Side chains at the interface of a helical minibinder

The binder in this example covers a patch of beta strands, and the loops around them, on the immunity protein of metallopeptidase 4 toxin from Enterobacteriaceae. The patch mixes hydrophobic side chains with polar groups, acidic residues and exposed backbone. The binder, 71 residues long, meets it with two helices and the loop that joins them.

Target sequence: MIKHNKITIEMALDLARRELELREIPYIKNSLHANYSYKSISIGSKQGWLISAKLKVPETFEPDMIFIEISDPEGFINIPDVL

Starting binder: MTEEDRRELENLNRIKRQYEDMFRTFLHFAAHPEDSNMTPADLAYMYRHIMQAFRRVFEEMRKVLERIAAQ

Computed backbone of the complex, before any changes:
């Protein structure tokens, strides 16, 4: 059971999908996977979501996936730039 | 070295630092499994992503440096 998360997993997945679409990052729609962090050095808050998505890229392309961080409860989204 | 080359190297370094931050997060989750719900498979997947990203950035840096050296 995830305690103290104000942003639900469904809200986090929604935020991640909207951000990917806003940035026009091609992703495989049903590939999203979400993990919850209760404490992390690199997340701007103490807790939040880490969401991965597979990219629609040729099979030799690297990277072929992307990670999206979403702070909880603030909802700040962080994605490393994609080359 | 041209100004375009300088900007490209600076942008690549900025991206590299973003993945260094992600690698520190990975190390934290590996060392403190109580701080997330990530499984070992989740961690391995995250590690693979970070390594793919570093390889791509370093390859792009190599291309710029080889271009400069050929001048």
């Amino acid at each position: 059971m995830i305690k103290h998360n104000k942003i639900t997993i469904e809200m986090a997945l929604d935020l991640a999908r909207r951000e990917l679409e806003l940035r026009e990052i091609p992703y495989i729609k049903n590939s999203l996977h979400a993990n919850y962090s209760y404490k992390s050095i690199s997340i701007g808050s103490k807790q939040g979501w880490l969401i991965s998505a597979k990219l629609k890229v040729p099979e030799t392309f690297e990277p072929d996936m992307i990670f999206i961080e979403i702070s909880d409860p603030e909802g700040f989204i962080n994605i490393p730039d994609v080359l | 070295m041209t100004e375009e080359d300088r900007r490209e190297l600076e942008n690549l370094n900025r991206i590299k630092r973003q993945y260094e931050d992600m690698f520190r997060t990975f190390l934290h989750f590996a060392a403190h499994p109580e701080d997330s719900n990530m499984t070992p498979a989740d961690l391995a997947y995250m590690y693979r992503h970070i390594m793919q990203a570093f390889r791509r950035v370093f390859e792009e840096m190599r291309k710029v440096l080889e271009r400069i050296a050929a001048q």

All structures and binding effects described here are computed, not measured. Each round makes one or two swaps in the incumbent, the best design so far, which at first is the starting binder.

Round 1 tries R55I/R56H, and according to the prediction the variant binds far worse than the incumbent. Both positions lie on the binder's second helix, where R55 forms a salt bridge with target E62, and R56 rests against target F61, E62 and L83 while hydrogen bonding to the E62 backbone. The variant cannot be placed reliably on the target. Removing two positive charges beside an acidic loop is a plausible cause.

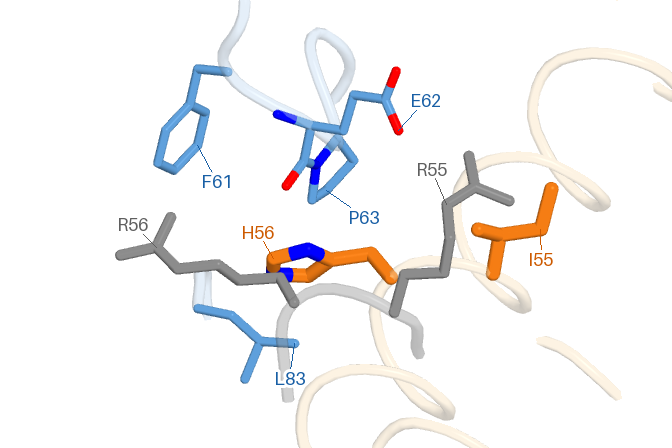
R55I/R56H near target F61, E62, P63 and L83, with old side chains in gray, new ones in orange and target residues in blue. Dashes in these pictures mark polar contacts in a single prediction; the text goes by what most predictions agree on, which may be fewer bonds.

In round 2, R55Y/R56F is predicted to yield a much looser binder. Again no dependable pose emerges. Aromatic rings offer ample packing surface but cannot reproduce the salt bridge to target E62, although the pair does not reveal which swap costs more.

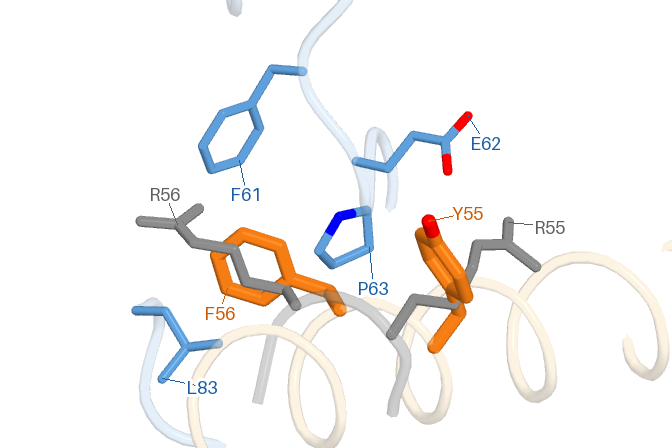
R55Y/R56F beside target F61, E62, P63 and L83.

Round 3 tests Q18R/N37E, and the computed verdict is a large loss. In the incumbent, Q18 on the first helix touches target P80 and hydrogen bonds to the backbone of target D81, while N37 in the binder's loop bonds to target N35 and Y36. The variant's placement is uncertain. Longer, charged side chains may fit poorly where neutral amides made these bonds.

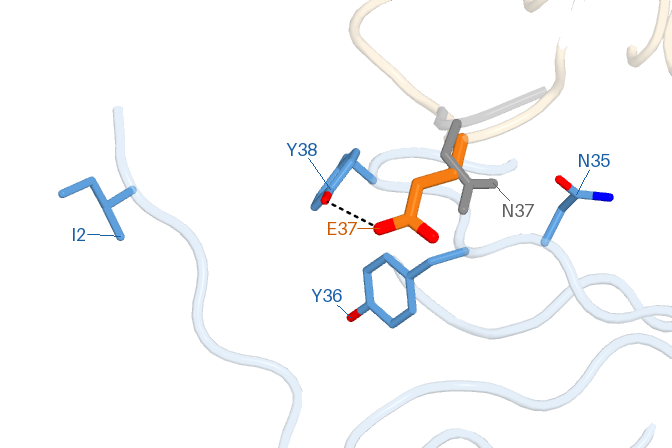
N37E with target I2, N35, Y36 and Y38.

Round 4 makes N37T, which the prediction says binds better than the incumbent. Threonine keeps the hydrogen bonds to target N35 and Y36 and shifts its packing from the former to the latter. The backbone of binder M38 gains a bond to target N35, and binder T25 and H28 gain bonds to target S40. A short, beta-branched side chain may help settle the loop along the target strand. N37T is carried forward.

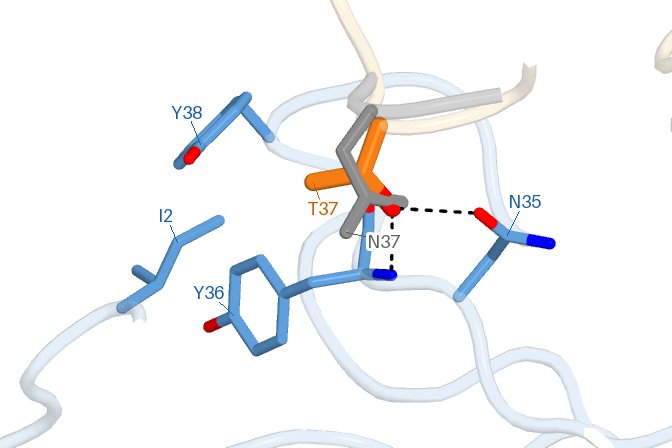
N37T with target I2, N35, Y36 and Y38.

Applied in round 5, M22F/H49F yields a tighter binder in the model. On the first helix, F22 keeps methionine's contacts with target F67 and P80 and also reaches L50 and E69. On the second, F49 gives up histidine's hydrogen bond to the target M65 backbone but adds target P80 to its contacts with P63, M65 and F67. The two rings appear to cover this hydrophobic patch more fully, and both join the incumbent.

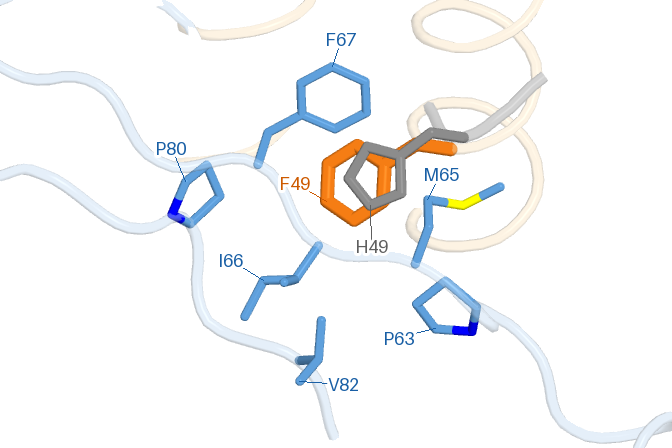
H49F among target P63, M65, I66, F67, P80 and V82.

For round 6, Q18V/M38N, the predicted verdict is a large loss. Binder Q18 hydrogen bonds to both the side chain and the backbone of target D81, and binder M38 lies against target N35 and L50. Valine has no polar group to offer, and asparagine is a poor substitute for methionine beside a leucine. With no trustworthy pose for the variant, either explanation remains possible.

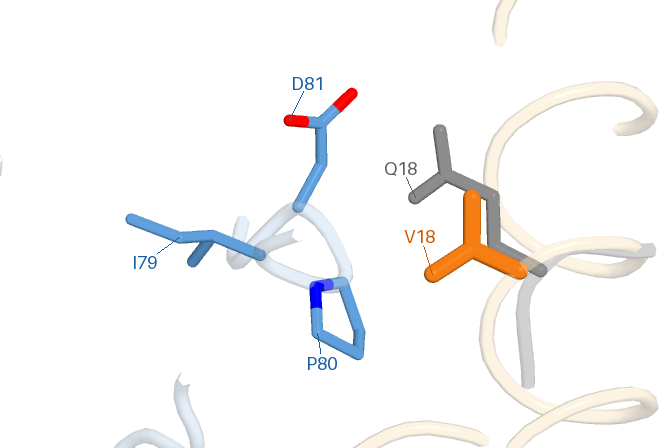
Q18V, laid onto the earlier design's pose, with target I79, P80 and D81.

Round 7 introduces F22N, and the variant is predicted to bind far worse. The ring that lay against target L50, F67, E69 and P80 is gone, and the binder adopts a different pose, with N22 touching target F61 and bonding to the E62 backbone. This suggests that a hydrophobic side chain at binder position 22 anchors the original arrangement.

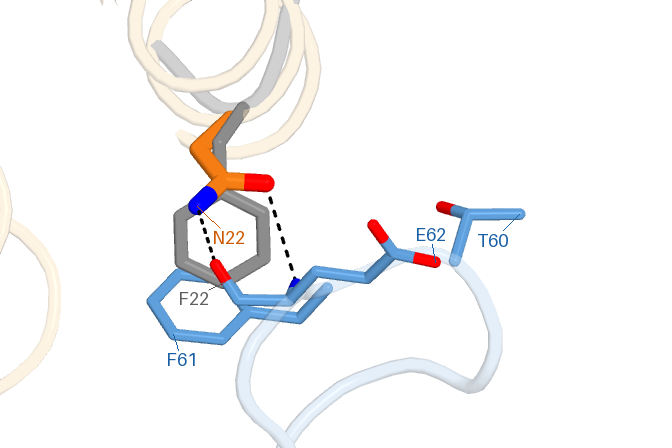
F22N, with the old binder laid onto the new pose, near target T60, F61 and E62.

In round 8, F29S/A53S is expected to yield a tighter binder. On the first helix, F29 leaned on target S37, S40 and L50, whereas S29 makes a hydrogen bond to S40. On the second, A53 had no steady partner and S53 only grazes target P63. A small hydroxyl may suit the serines at this edge of the site better than a ring does, but neither swap is tested alone. Both are kept, despite a few contacts lost elsewhere.

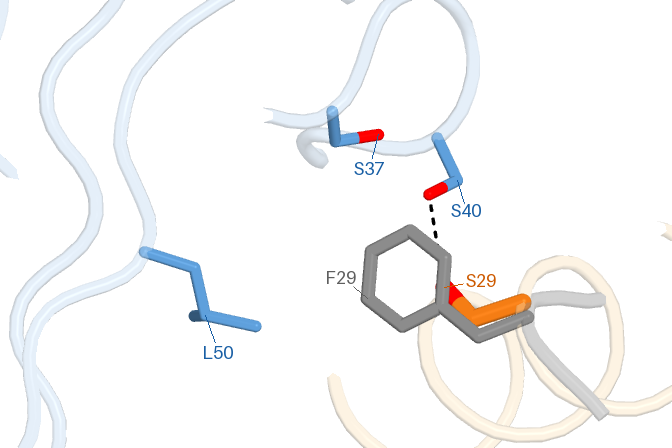
F29S with target S37, S40 and L50.

Round 9 tests D35L, with a large loss as the computed verdict. In the binder's loop, leucine preserves aspartate's backbone hydrogen bond with target Y38 and its contact with target K39. It removes a negative charge near that lysine, however, which may matter even without a salt bridge. Binder T25 and H28 also lose contacts with target S40, and binder Y19 stops packing against target D81.

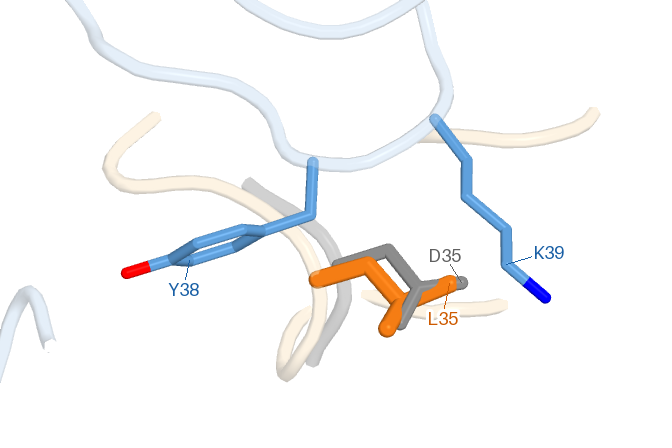
D35L beside target Y38 and K39.

Round 10 makes I15Y/T37L, which according to the prediction binds worse than the incumbent. On the first helix, Y15 touches target D81 and L83 as isoleucine did, though neighboring R14 loses its salt bridge to D81. Binder L37 retains only the backbone pairing with target Y36, and the bond from the binder's M38 backbone to target N35 disappears. New contacts from the first helix to target D81 and L83 apparently do not compensate.

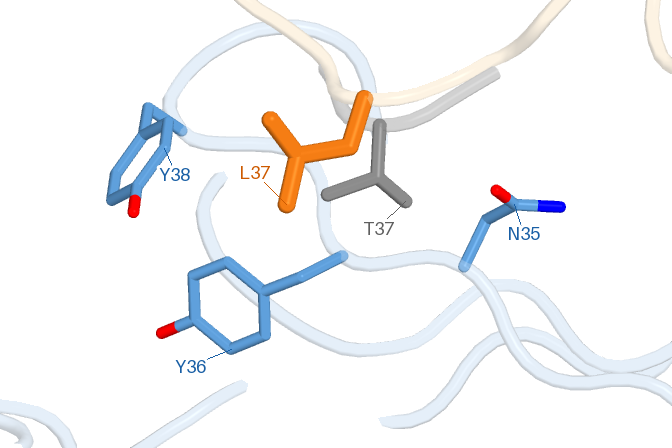
T37L with target N35, Y36 and Y38.

Applied in round 11, E34N/F49T yields a much looser binder in the model. Binder loop position 34 only brushes target Y38, before and after. T49 still meets target M65 and F67 but no longer reaches P63 or P80, and binder Y45 loses target S52. The missing ring is the likelier cause, though the pair cannot prove it.

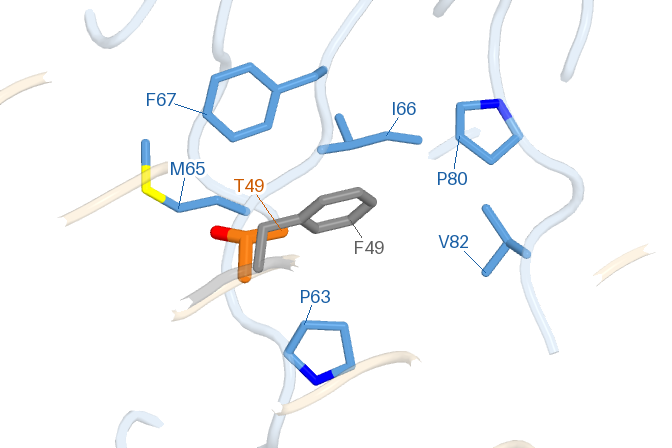
F49T among target P63, M65, I66, F67, P80 and V82.

For round 12, S36I, the predicted verdict is a large loss. The loop serine touches only target S37, while isoleucine spreads across target N35, Y36 and S37. Next door, binder T37 loses its hydrogen bonds to target N35 and Y36. The added bulk seems to gain packing at the expense of the loop's pairing with the strand.

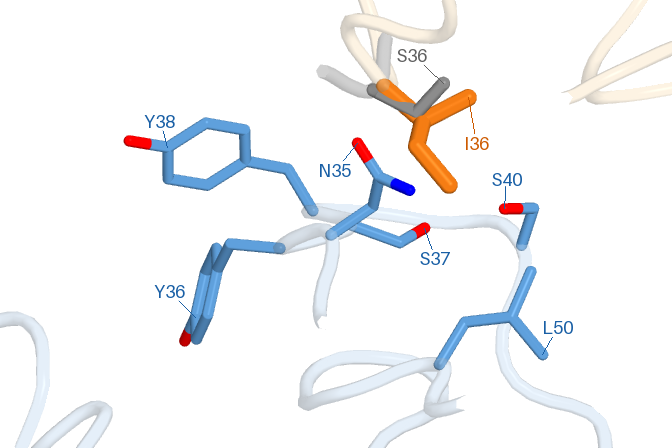
S36I with target N35, Y36, S37, Y38, S40 and L50.

Round 13 tries T37D/F49H, and the variant is predicted to bind far worse. Binder D37 keeps the hydrogen bonds that threonine made, but the M38 backbone loses its bond to target N35. Binder H49 touches target M65 and F67 without reaching P63 or P80. Both the loop and the hydrophobic patch are disturbed, so the cost may be shared.

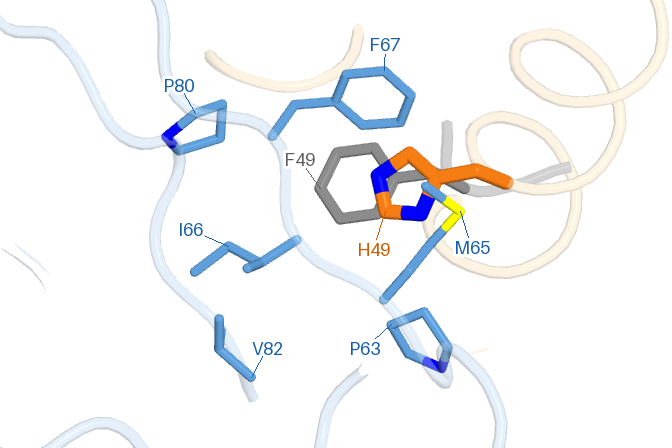
F49H among target P63, M65, I66, F67, P80 and V82.

In round 14, R56V is expected to yield a binder about equivalent to the incumbent. By this stage R56 has left target E62 and instead lies against target L83, bonding to its backbone. Valine keeps the packing and drops the bond, which suggests that the bond contributes little. The incumbent stays, with its arginine.

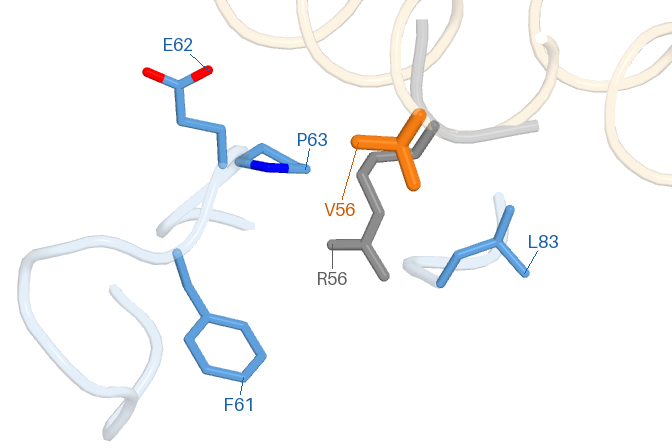
R56V near target F61, E62, P63 and L83.

Round 15 tests D35M/R56K, and the computed verdict is a large loss. Binder M35 keeps the contacts with target Y38 and K39, and K56 keeps those with target L83. Only the packing of binder T37 against target Y36 is lost, so the contacts explain little. Since position 56 tolerates valine and D35L alone fares badly, suspicion falls on the missing aspartate.

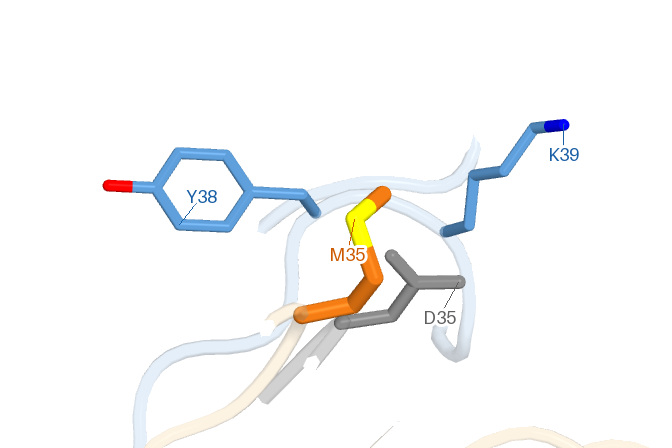
D35M beside target Y38 and K39.

Round 16 makes S36A, which the prediction says binds far worse than the incumbent. Alanine still touches target S37, but binder M38 loses its backbone bond to target N35, and binder F49 loses target P80. Because a smaller and a larger nonpolar residue both fare poorly here, size alone is not the explanation. The serine hydroxyl may help shape the loop.

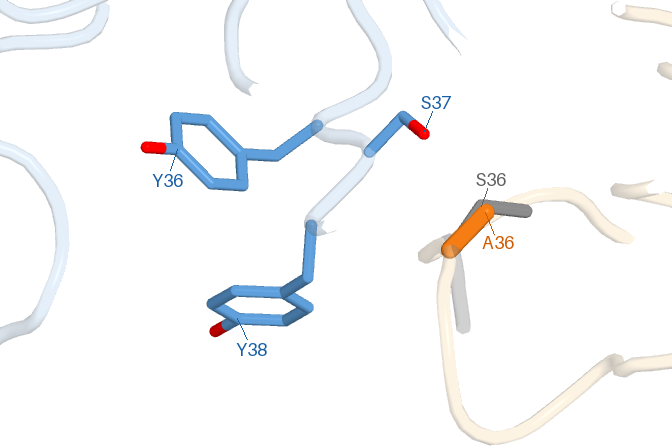
S36A with target Y36, S37 and Y38.

Applied in round 17, T37N yields a much looser binder in the model. The restored asparagine hydrogen bonds to target N35 and Y36, yet the bond from the binder's M38 backbone to target N35 is lost, as in the variants with leucine or aspartate here. Threonine's advantage may therefore lie in how it positions its neighbor.

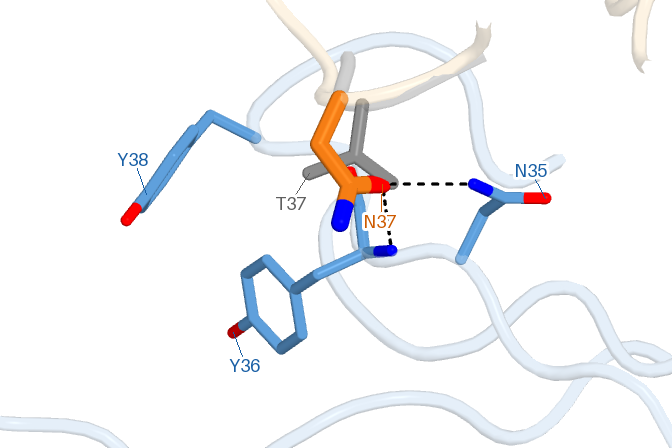
T37N with target N35, Y36 and Y38.

The best design overall is the incumbent from round 8, which carries M22F/F29S/N37T/H49F/A53S and is predicted to bind far better than the starting binder, with a confidently modelled interface.

Final binder: MTEEDRRELENLNRIKRQYEDFFRTFLHSAAHPEDSTMTPADLAYMYRFIMQSFRRVFEEMRKVLERIAAQ

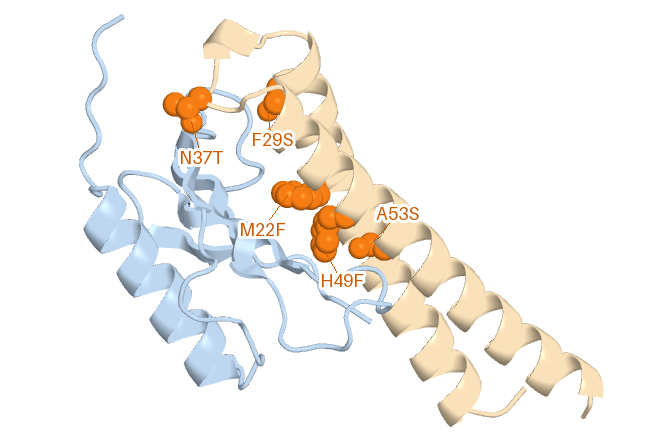
The final complex, with the target in pale blue, the binder in pale orange and side chains that differ from the start as orange spheres.

Against this target, the predictions favor a hydrophobic center flanked by closely fitted polar contacts. Phenylalanines at binder positions 22 and 49 cover the patch around target F67 and P80, and variants with small or polar residues there fare poorly. Along target residues 35 to 39, the favored binder loop has aspartate at 35, serine at 36 and threonine at 37, followed by M38 against target N35 and L50. Nonpolar replacements at binder positions 35 and 36 are best avoided, as is anything that disturbs the loop's backbone hydrogen bonds.

At the edges, the predictions favor serines at binder positions 29 and 53, taken as a pair. They also support keeping binder R14 and Q18 beside target D81, and binder R55 beside target E62, though that evidence comes only from contacts and double swaps. Binder position 56 is more forgiving in the final design, where valine serves about as well as arginine against target L83.